An aspartate sits on a helix of the phenylalanine--tRNA ligase beta subunit from Gammaproteobacteria, with small nonpolar side chains around it and arginines farther along. That helix, a second helix and nearby loops form the target site for a 124-residue nanobody.

Target sequence: MHPRLAKALDIDVDVIAFELQLTALVKRALPRAGELSRFPSVRRDLAFLVPEEVSWAALSSSVRTTVGPLLREVQLFDRYVGQGVEPGFKSLAMGLILQDNSRTLTDRDVDAVVADVVAVIEREHRARIRS

Starting binder: QVQLQESGGGLVQPGGSLRLSCAASGRTSSNYGMGWFRQAPGKGREFVASILRYSGITDYTDSVKGRFTISRDNAKNTMYLQMNNLKPEDTATYYCARRLYAGAGNGEEYFDHWGQGTQVTVSS

Here is the predicted structure of the unmutated complex.
Amino acid sequence: MHPRLAKALDIDVDVIAFELQLTALVKRALPRAGELSRFPSVRRDLAFLVPEEVSWAALSSSVRTTVGPLLREVQLFDRYVGQGVEPGFKSLAMGLILQDNSRTLTDRDVDAVVADVVAVIEREHRARIRS
Amino acid sequence: QVQLQESGGGLVQPGGSLRLSCAASGRTSSNYGMGWFRQAPGKGREFVASILRYSGITDYTDSVKGRFTISRDNAKNTMYLQMNNLKPEDTATYYCARRLYAGAGNGEEYFDHWGQGTQVTVSS
């Protein structure tokens, strides 16, 4: 192994790790006021095959606009390109965190939201649900 | 601006049927979710039925399940409420409303534009 390559890898890793740790510390130090709810949140995970050019920002924007106030958070937790995925496409997995401050969500409520999210993502981004 | 106009209300005997229409006009997308609310004299406005924008999944308040059917015709920008086996307690002003969000909830906060209302009276 060439010394320059090993040193460059070490420097890159150190810089990235420092930035991630600092960012996490700063965000966790901020107080979270006003996130009180009497009712539990519900999580649903979805996976899509989407064209490579579709950004996470575009997908998450469609989800937020579709779901509105019921959406506490949408998280990208997996991204894959490579063997087993059609060329020009990528696999994305997202988590929907749903919560209503006025009542406990039923499975029927959540399923209706998920159905609309799947429909909007497939229609607007040329995506396909995986599973 | 979106304009919603209800029609089809009237006086009907118990057990009868009516079909309400909600015509949407203006510079709006024709593919919105929609809902019906009603308000009896001296009472608050209550949810009756809704239909989601993309999936078309419907929901109903318990007192109208099996009797009322919400539907839409996107080509005409019109939503309908078919009301069968009407009862005196269905007497109310019926409002249509545009639903912006995929709905687990059917509270008024999920609807951003409202019609003027149409009167339904169920009486002998």

All structures and outcomes here are computed predictions of the interface, not measurements. Numbering is sequential along each chain, with no antibody scheme, and residues are the binder's unless marked as the target's.

The aspartate is target D116. At the start, L52, Y54 and S55 of CDR2 gather around it, as does A102 of CDR3, while D59 forms a salt bridge with target R108. Each design is made from the best one so far, called the parent, and compared with it.

## Design 1

Q: How does Y54R/Y101L/A104W change affinity for the target?

A: It probably lowers it greatly. In the parent, Y54 lies against target T66, D116, V120 and R123, Y101 covers target V67 to P69, and A104 fits against target L70 and D109. The variant has no reliable pose. Arginine may repel target R123, and tryptophan may be too large, but the edits cannot be judged separately.

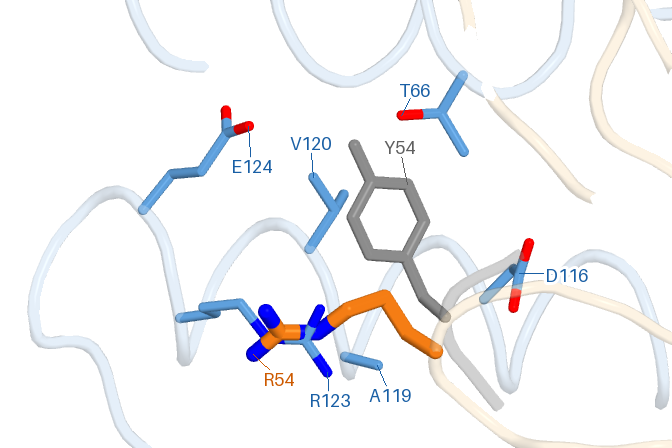
Y54R overlaid on the parent's pose near target D116, V120 and R123, with the old side chain gray, the new one orange and target residues blue. The close-ups each come from a single predicted structure, whose polar contacts are dashed; the text counts only contacts that most of the models share.

## Design 2

Q: Is binding lost with N31Q/R53N?

A: Yes, predicted binding declines sharply. N31 only grazes target R123, and R53 only grazes target D116, yet the variant cannot be placed with confidence. Removing a positive charge near the aspartate may matter, but such faint contacts do not explain the size of the loss.

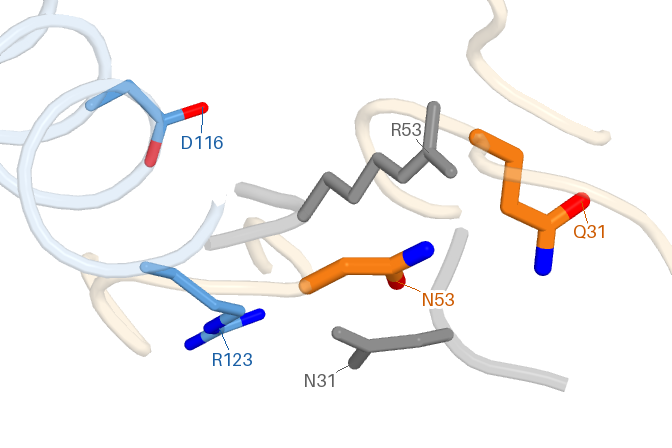
N31Q/R53N overlaid on the parent's pose, with target D116 and R123.

## Design 3

Q: True or false: Y54G/I57L/Y101D would cost the binder some of its binding.

A: True; much of it is predicted to go. Both tyrosines rest on the target in the parent, whereas I57 merely brushes target A115. No dependable pose emerges afterward, plausibly because two broad aromatic surfaces disappear at once.

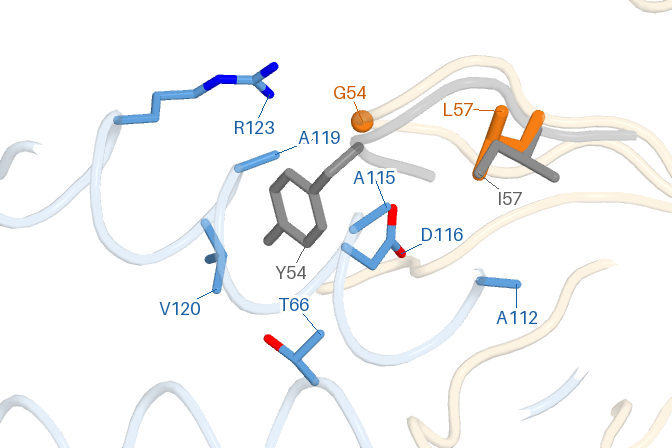
Y54G/I57L overlaid on the parent's pose, with target T66, A115, D116 and V120.

## Design 4

Q: Is it correct to say that L52G/Y110Q outperforms the parent in binding?

A: Incorrect; predicted performance is on par, and the parent stays. Glycine gives up the leucine's packing against target A112 and D116, and Q110 loses a faint contact with target D100. Y54 also lets go of target T66 and D116, while I57 settles on target A115 and Y101 on target T66. These gains may offset the losses.

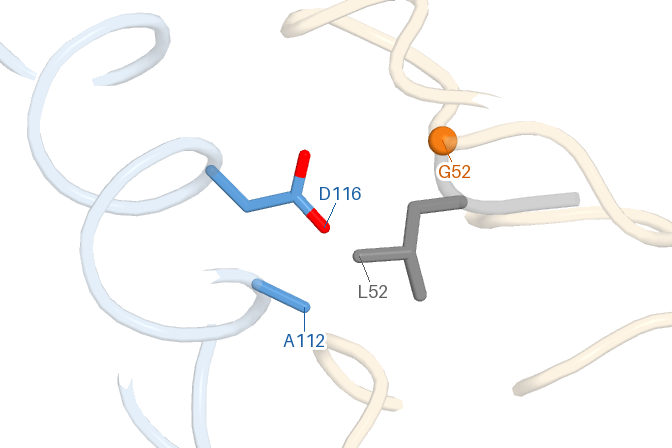
L52G beside target A112 and D116.

## Design 5

Q: Is A102P/A104Q/G105A a neutral change as far as binding goes?

A: No, it is predicted to be highly beneficial, and this design becomes the parent. A102 had a backbone hydrogen bond with target T66; proline, which has no amide hydrogen, rests on target V67 instead. Position 104 moves from target L70, R103 and D109 to lie against target R108 and A112, and the backbones of Q104 and A105 both hydrogen-bond to target D109.

The pose shifts, with Y110 gaining a hydrogen bond to target R103 and Y54 losing its backbone bond to target D116. Proline and alanine may stiffen CDR3 in a favorable shape, though no single edit can take the credit.

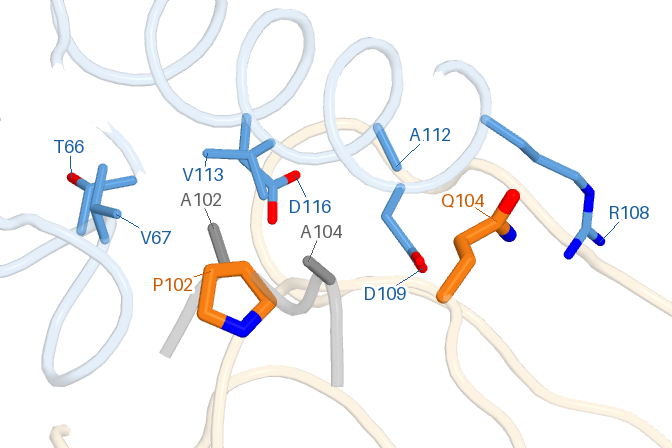
A102P/A104Q among target T66, V67, R108, D109 and A112.

## Design 6

Q: Is binding gained or reduced with L52R/Q104V?

A: Gained, by a large predicted margin, and both edits carry forward. R52 keeps the leucine's contact with target A112 and adds a salt bridge to target D116. V104 retains the backbone bond to target D109 and lies against target R108 and D109, leaving target A112. Y101 leaves target P69 and replaces Y110 as a hydrogen-bond partner of target R103, while A105 loses its backbone bond. The new charge pair is an appealing explanation, but valine may contribute too.

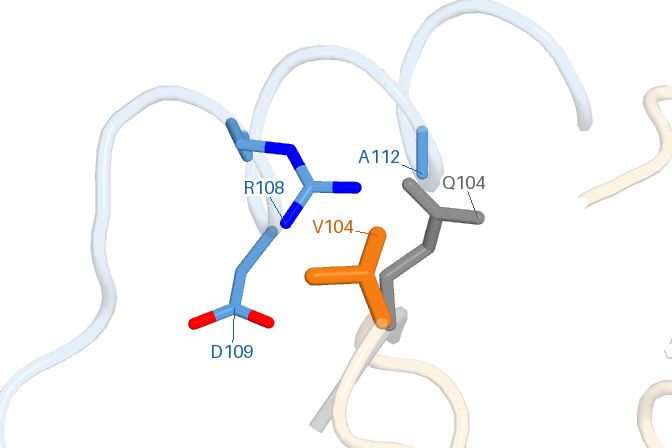
Q104V beside target R108, D109 and A112.

## Design 7

Q: How does I57V/Y101Q change affinity for the target?

A: It probably lowers it. V57 skims target A115 just as isoleucine does, but Q101 keeps neither of the tyrosine's hydrogen bonds to target D100 and R103. The pose shifts, bringing Y32 onto target T65 and T66 while P102 leaves target L70 and V104 loses its backbone bond. Glutamine may lack the reach to anchor CDR3.

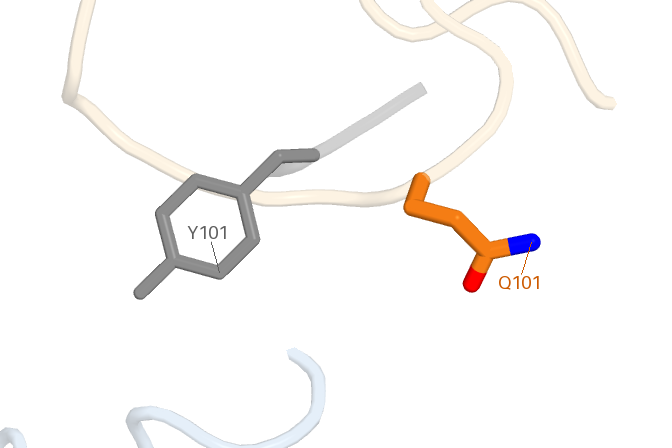
Y101Q, with the old binder overlaid on the new pose and no target residue near enough to draw.

## Design 8

Q: Is binding lost with Y32V/S55A?

A: Yes, modelled binding declines steeply. A55 preserves the serine's packing and backbone bond to target D116, but has no hydroxyl for the side-chain bond. Position 32 trades light contact with target T65 to P69 for light contact with target D116. The pose shifts, and D59 parts from target R108. The missing hydroxyl is a likely contributor, although the missing ring may also count.

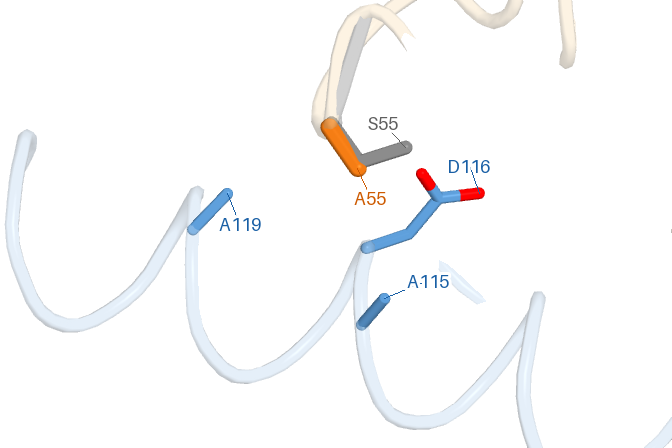
S55A beside target A115, D116 and A119.

## Design 9

Q: True or false: S55K/P102G/V104T would cost the binder some of its binding.

A: True; the computed loss is large. In the parent, S55 bonds to target D116, P102 sits on target P69 and L70, and V104 meets target R108 and D109. The variant's placement is uncertain. Lysine may crowd the serine's spot, and glycine may loosen the loop.

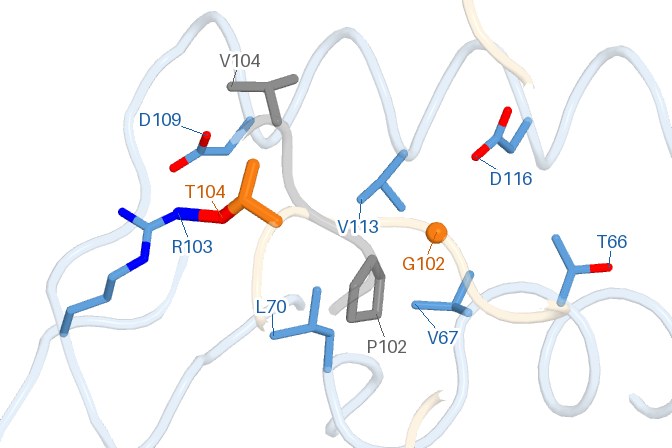
P102G/V104T with target V67, L70, R103 and D109.

## Design 10

Q: Is it correct to say that Y32Q/G103E/A105P outperforms the parent in binding?

A: Incorrect; it is expected to underperform badly. All three original residues make only glancing contacts, and the variant finds no convincing pose. G103 and A105 lie near target D109, so glutamate could bring repulsion and proline could distort the backbone there.

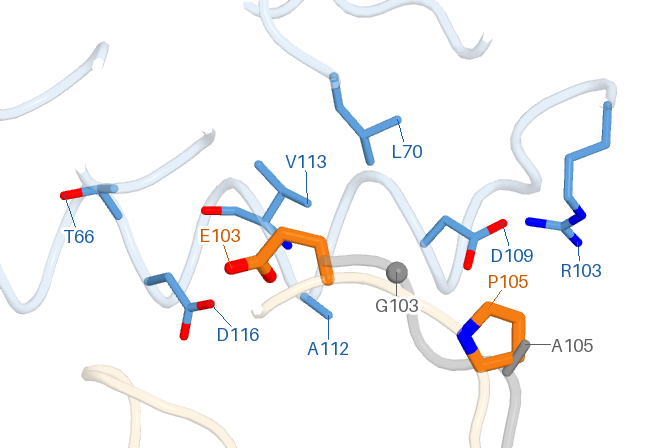
G103E/A105P overlaid on the parent's pose, with target L70, R103 and D109.

## Design 11

Q: Is Y32F/Y101H/P102V neutral for binding?

A: No, it is predicted to be very detrimental. The new contacts cannot be reliably read. Histidine may be too short to bridge target D100 and R103 as Y101 does, and valine lacks the ring that restrains P102 over target P69 and L70. The role of the lightly touching position 32 is unclear.

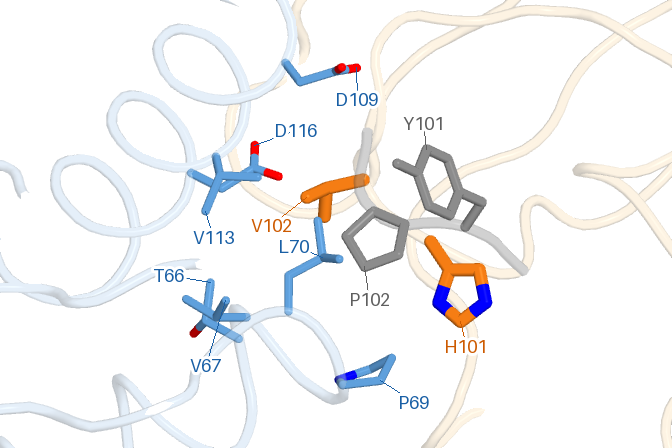
Y101H/P102V overlaid on the parent's pose, with target V67, P69 and L70.

## Design 12

Q: Is binding gained or reduced with R52S/S55E/Y101F?

A: Greatly reduced, in the prediction. No trustworthy pose results, but chemistry suggests why. Serine cannot replace the R52 salt bridge to target D116, glutamate puts a like charge beside that aspartate, and phenylalanine lacks the hydroxyl for bonding to target D100 and R103.

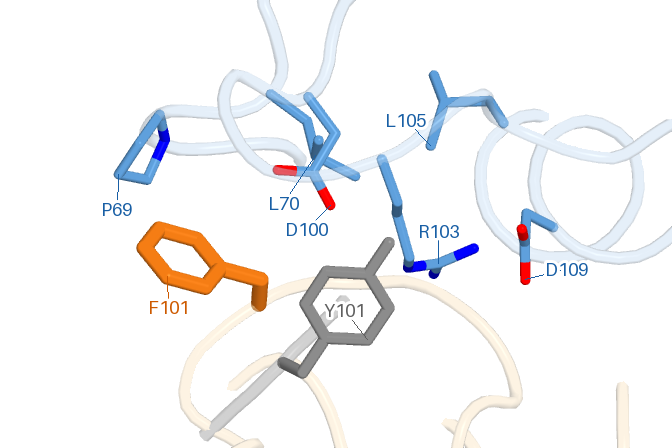
Y101F with target L70, D100 and R103.

## Design 13

Q: How does R52H/Y101R change affinity for the target?

A: It probably lowers it a great deal. H52, shorter than arginine and mostly uncharged, hardly reaches target A112 and D116. R101 gains a salt bridge to target D100 and a hydrogen bond to target S102, but drops the bond to target R103. The new charge pair apparently does not repay what is lost.

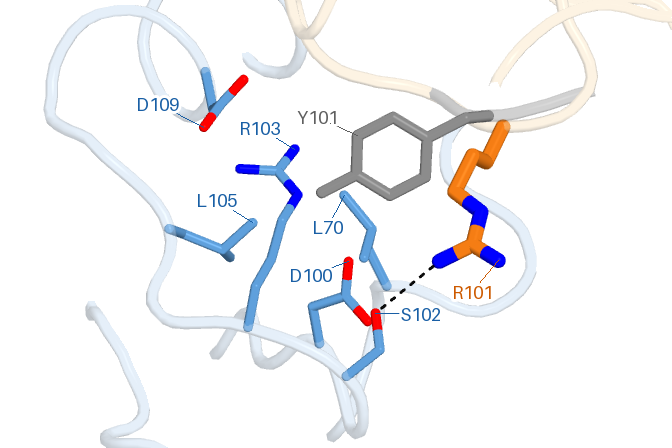
Y101R with target D100, S102 and R103.

## Design 14

Q: Is binding lost with Y54H/Y101I/V104E?

A: Yes, computed binding falls far. H54 stays on target D116 and V120, exchanging contact with target T66 for a hydrogen bond to target R123. E104 adds a salt bridge to target R108, while I101 loses the tyrosine's hold on target D100 and R103. That loss, or placing glutamate near target D109, may outweigh the new bonds.

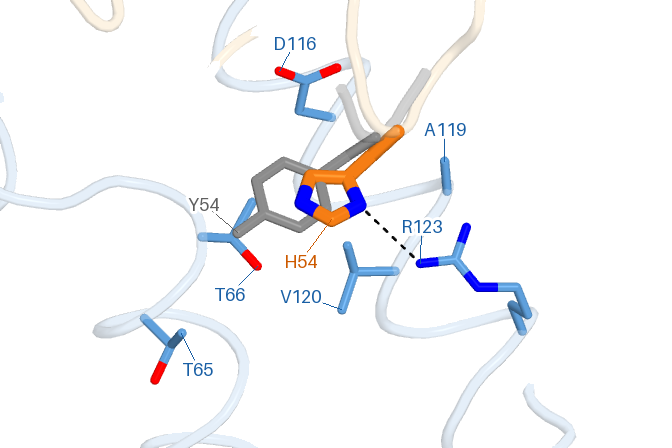
Y54H with target T66, D116, V120 and R123.

## Design 15

Q: True or false: Y32L/I57L/Y101D would cost the binder some of its binding.

A: True; a heavy loss is predicted. L32 remains peripheral, and L57 moves from brushing target A115 to resting on target A112. D101 forms a salt bridge with target R103 but abandons target D100. Tyrosine may suit this mixed-charge patch because its hydroxyl can both donate and accept hydrogen bonds.

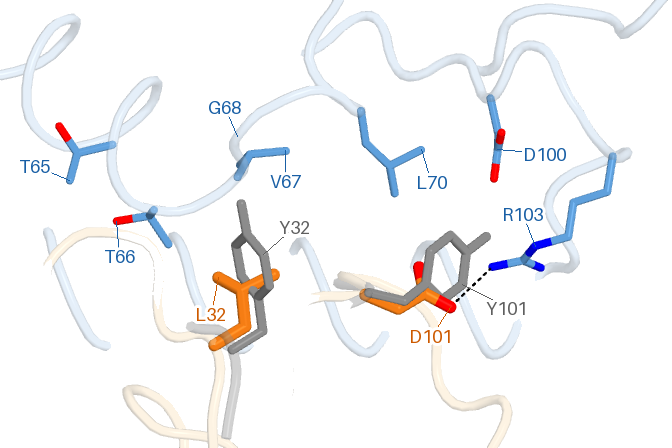
Y32L/Y101D with target T66, L70, D100 and R103.

## Design 16

Q: Is it correct to say that Y54H/L100I outperforms the parent in binding?

A: Correct; it is predicted to bind better and becomes the parent. H54 again leaves target T66, keeps target D116 and V120, and hydrogen-bonds to target R123, as a neutral imidazole can. Position 100 has no lasting target contact before or after, so the new bond is the visible explanation, though I100 could act through loop shape. In hindsight, the loss in design 14 more likely comes from Y101I or V104E.

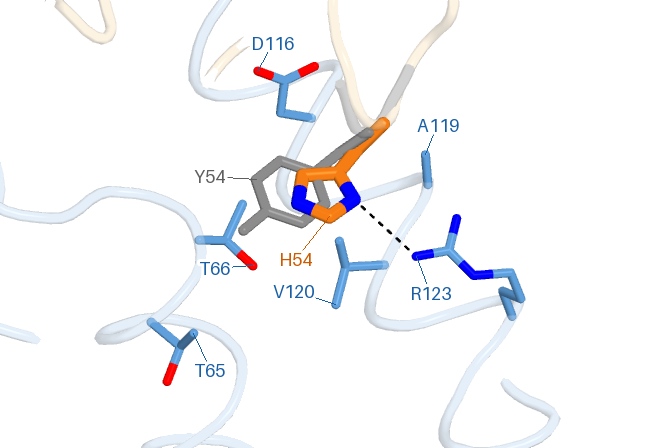
Y54H beside target T66, D116, V120 and R123.

## Design 17

Q: Is R52M/D59W a neutral change for binding?

A: No, it is modelled as strongly detrimental. The edits remove the charges that pair with target D116 and R108, and no clear pose remains. Nonpolar bulk seems a poor substitute for these salt bridges.

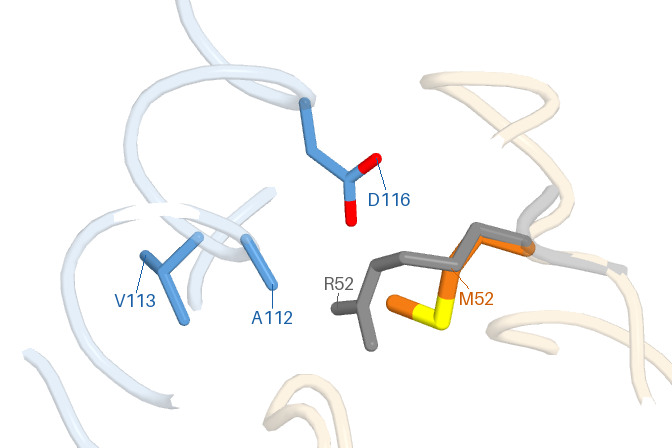
R52M overlaid on the parent's pose, with target A112, V113 and D116.

## Design 18

Q: Is binding gained or reduced with R52K/S55F/I57Y?

A: Reduced, by a wide predicted margin. The variant has no well-defined placement. Lysine keeps the charge that R52 offers target D116, but phenylalanine removes the S55 hydroxyl, and two new rings near target A115 may crowd the helix. Whether lysine alone would serve stays open.

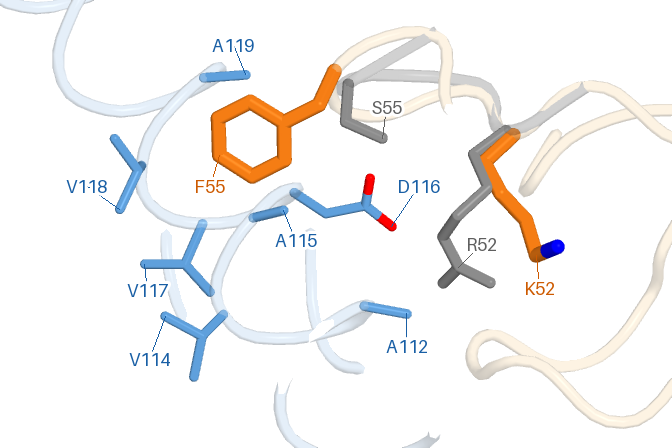
R52K/S55F overlaid on the parent's pose, with target A112, A115, D116 and A119.

## What the target wants

The best design overall is design 16, which carries L52R/Y54H/L100I/A102P/A104V/G105A relative to the start. It is predicted to bind far better than the starting binder, with a confidently modelled interface.

Final binder: QVQLQESGGGLVQPGGSLRLSCAASGRTSSNYGMGWFRQAPGKGREFVASIRRHSGITDYTDSVKGRFTISRDNAKNTMYLQMNNLKPEDTATYYCARRIYPGVANGEEYFDHWGQGTQVTVSS

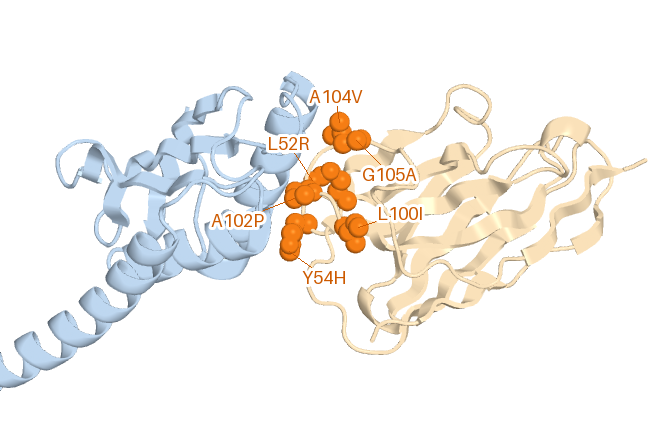
The final complex, with the target pale blue, the binder pale orange and side chains that differ from the start as orange spheres.

In CDR2, the predictions favor surrounding target D116 with a long, positive arginine at 52 and a small serine at 55 that bonds through both backbone and hydroxyl. On either side, histidine at 54 meets target R123 and aspartate at 59 pairs with target R108.

In CDR3, they favor tyrosine at 101 to bridge target D100 and R103, proline at 102 against target P69 and L70, and a compact valine at 104 with its backbone bonded to target D109.

They disfavor designs that remove the salt bridges, replace S55 or Y101, or bring acidic side chains close to target D109 or D116. Since every design combines edits, each of these preferences is an inference, but an extra salt bridge repeatedly fails to rescue a design that gives up the tyrosine at 101.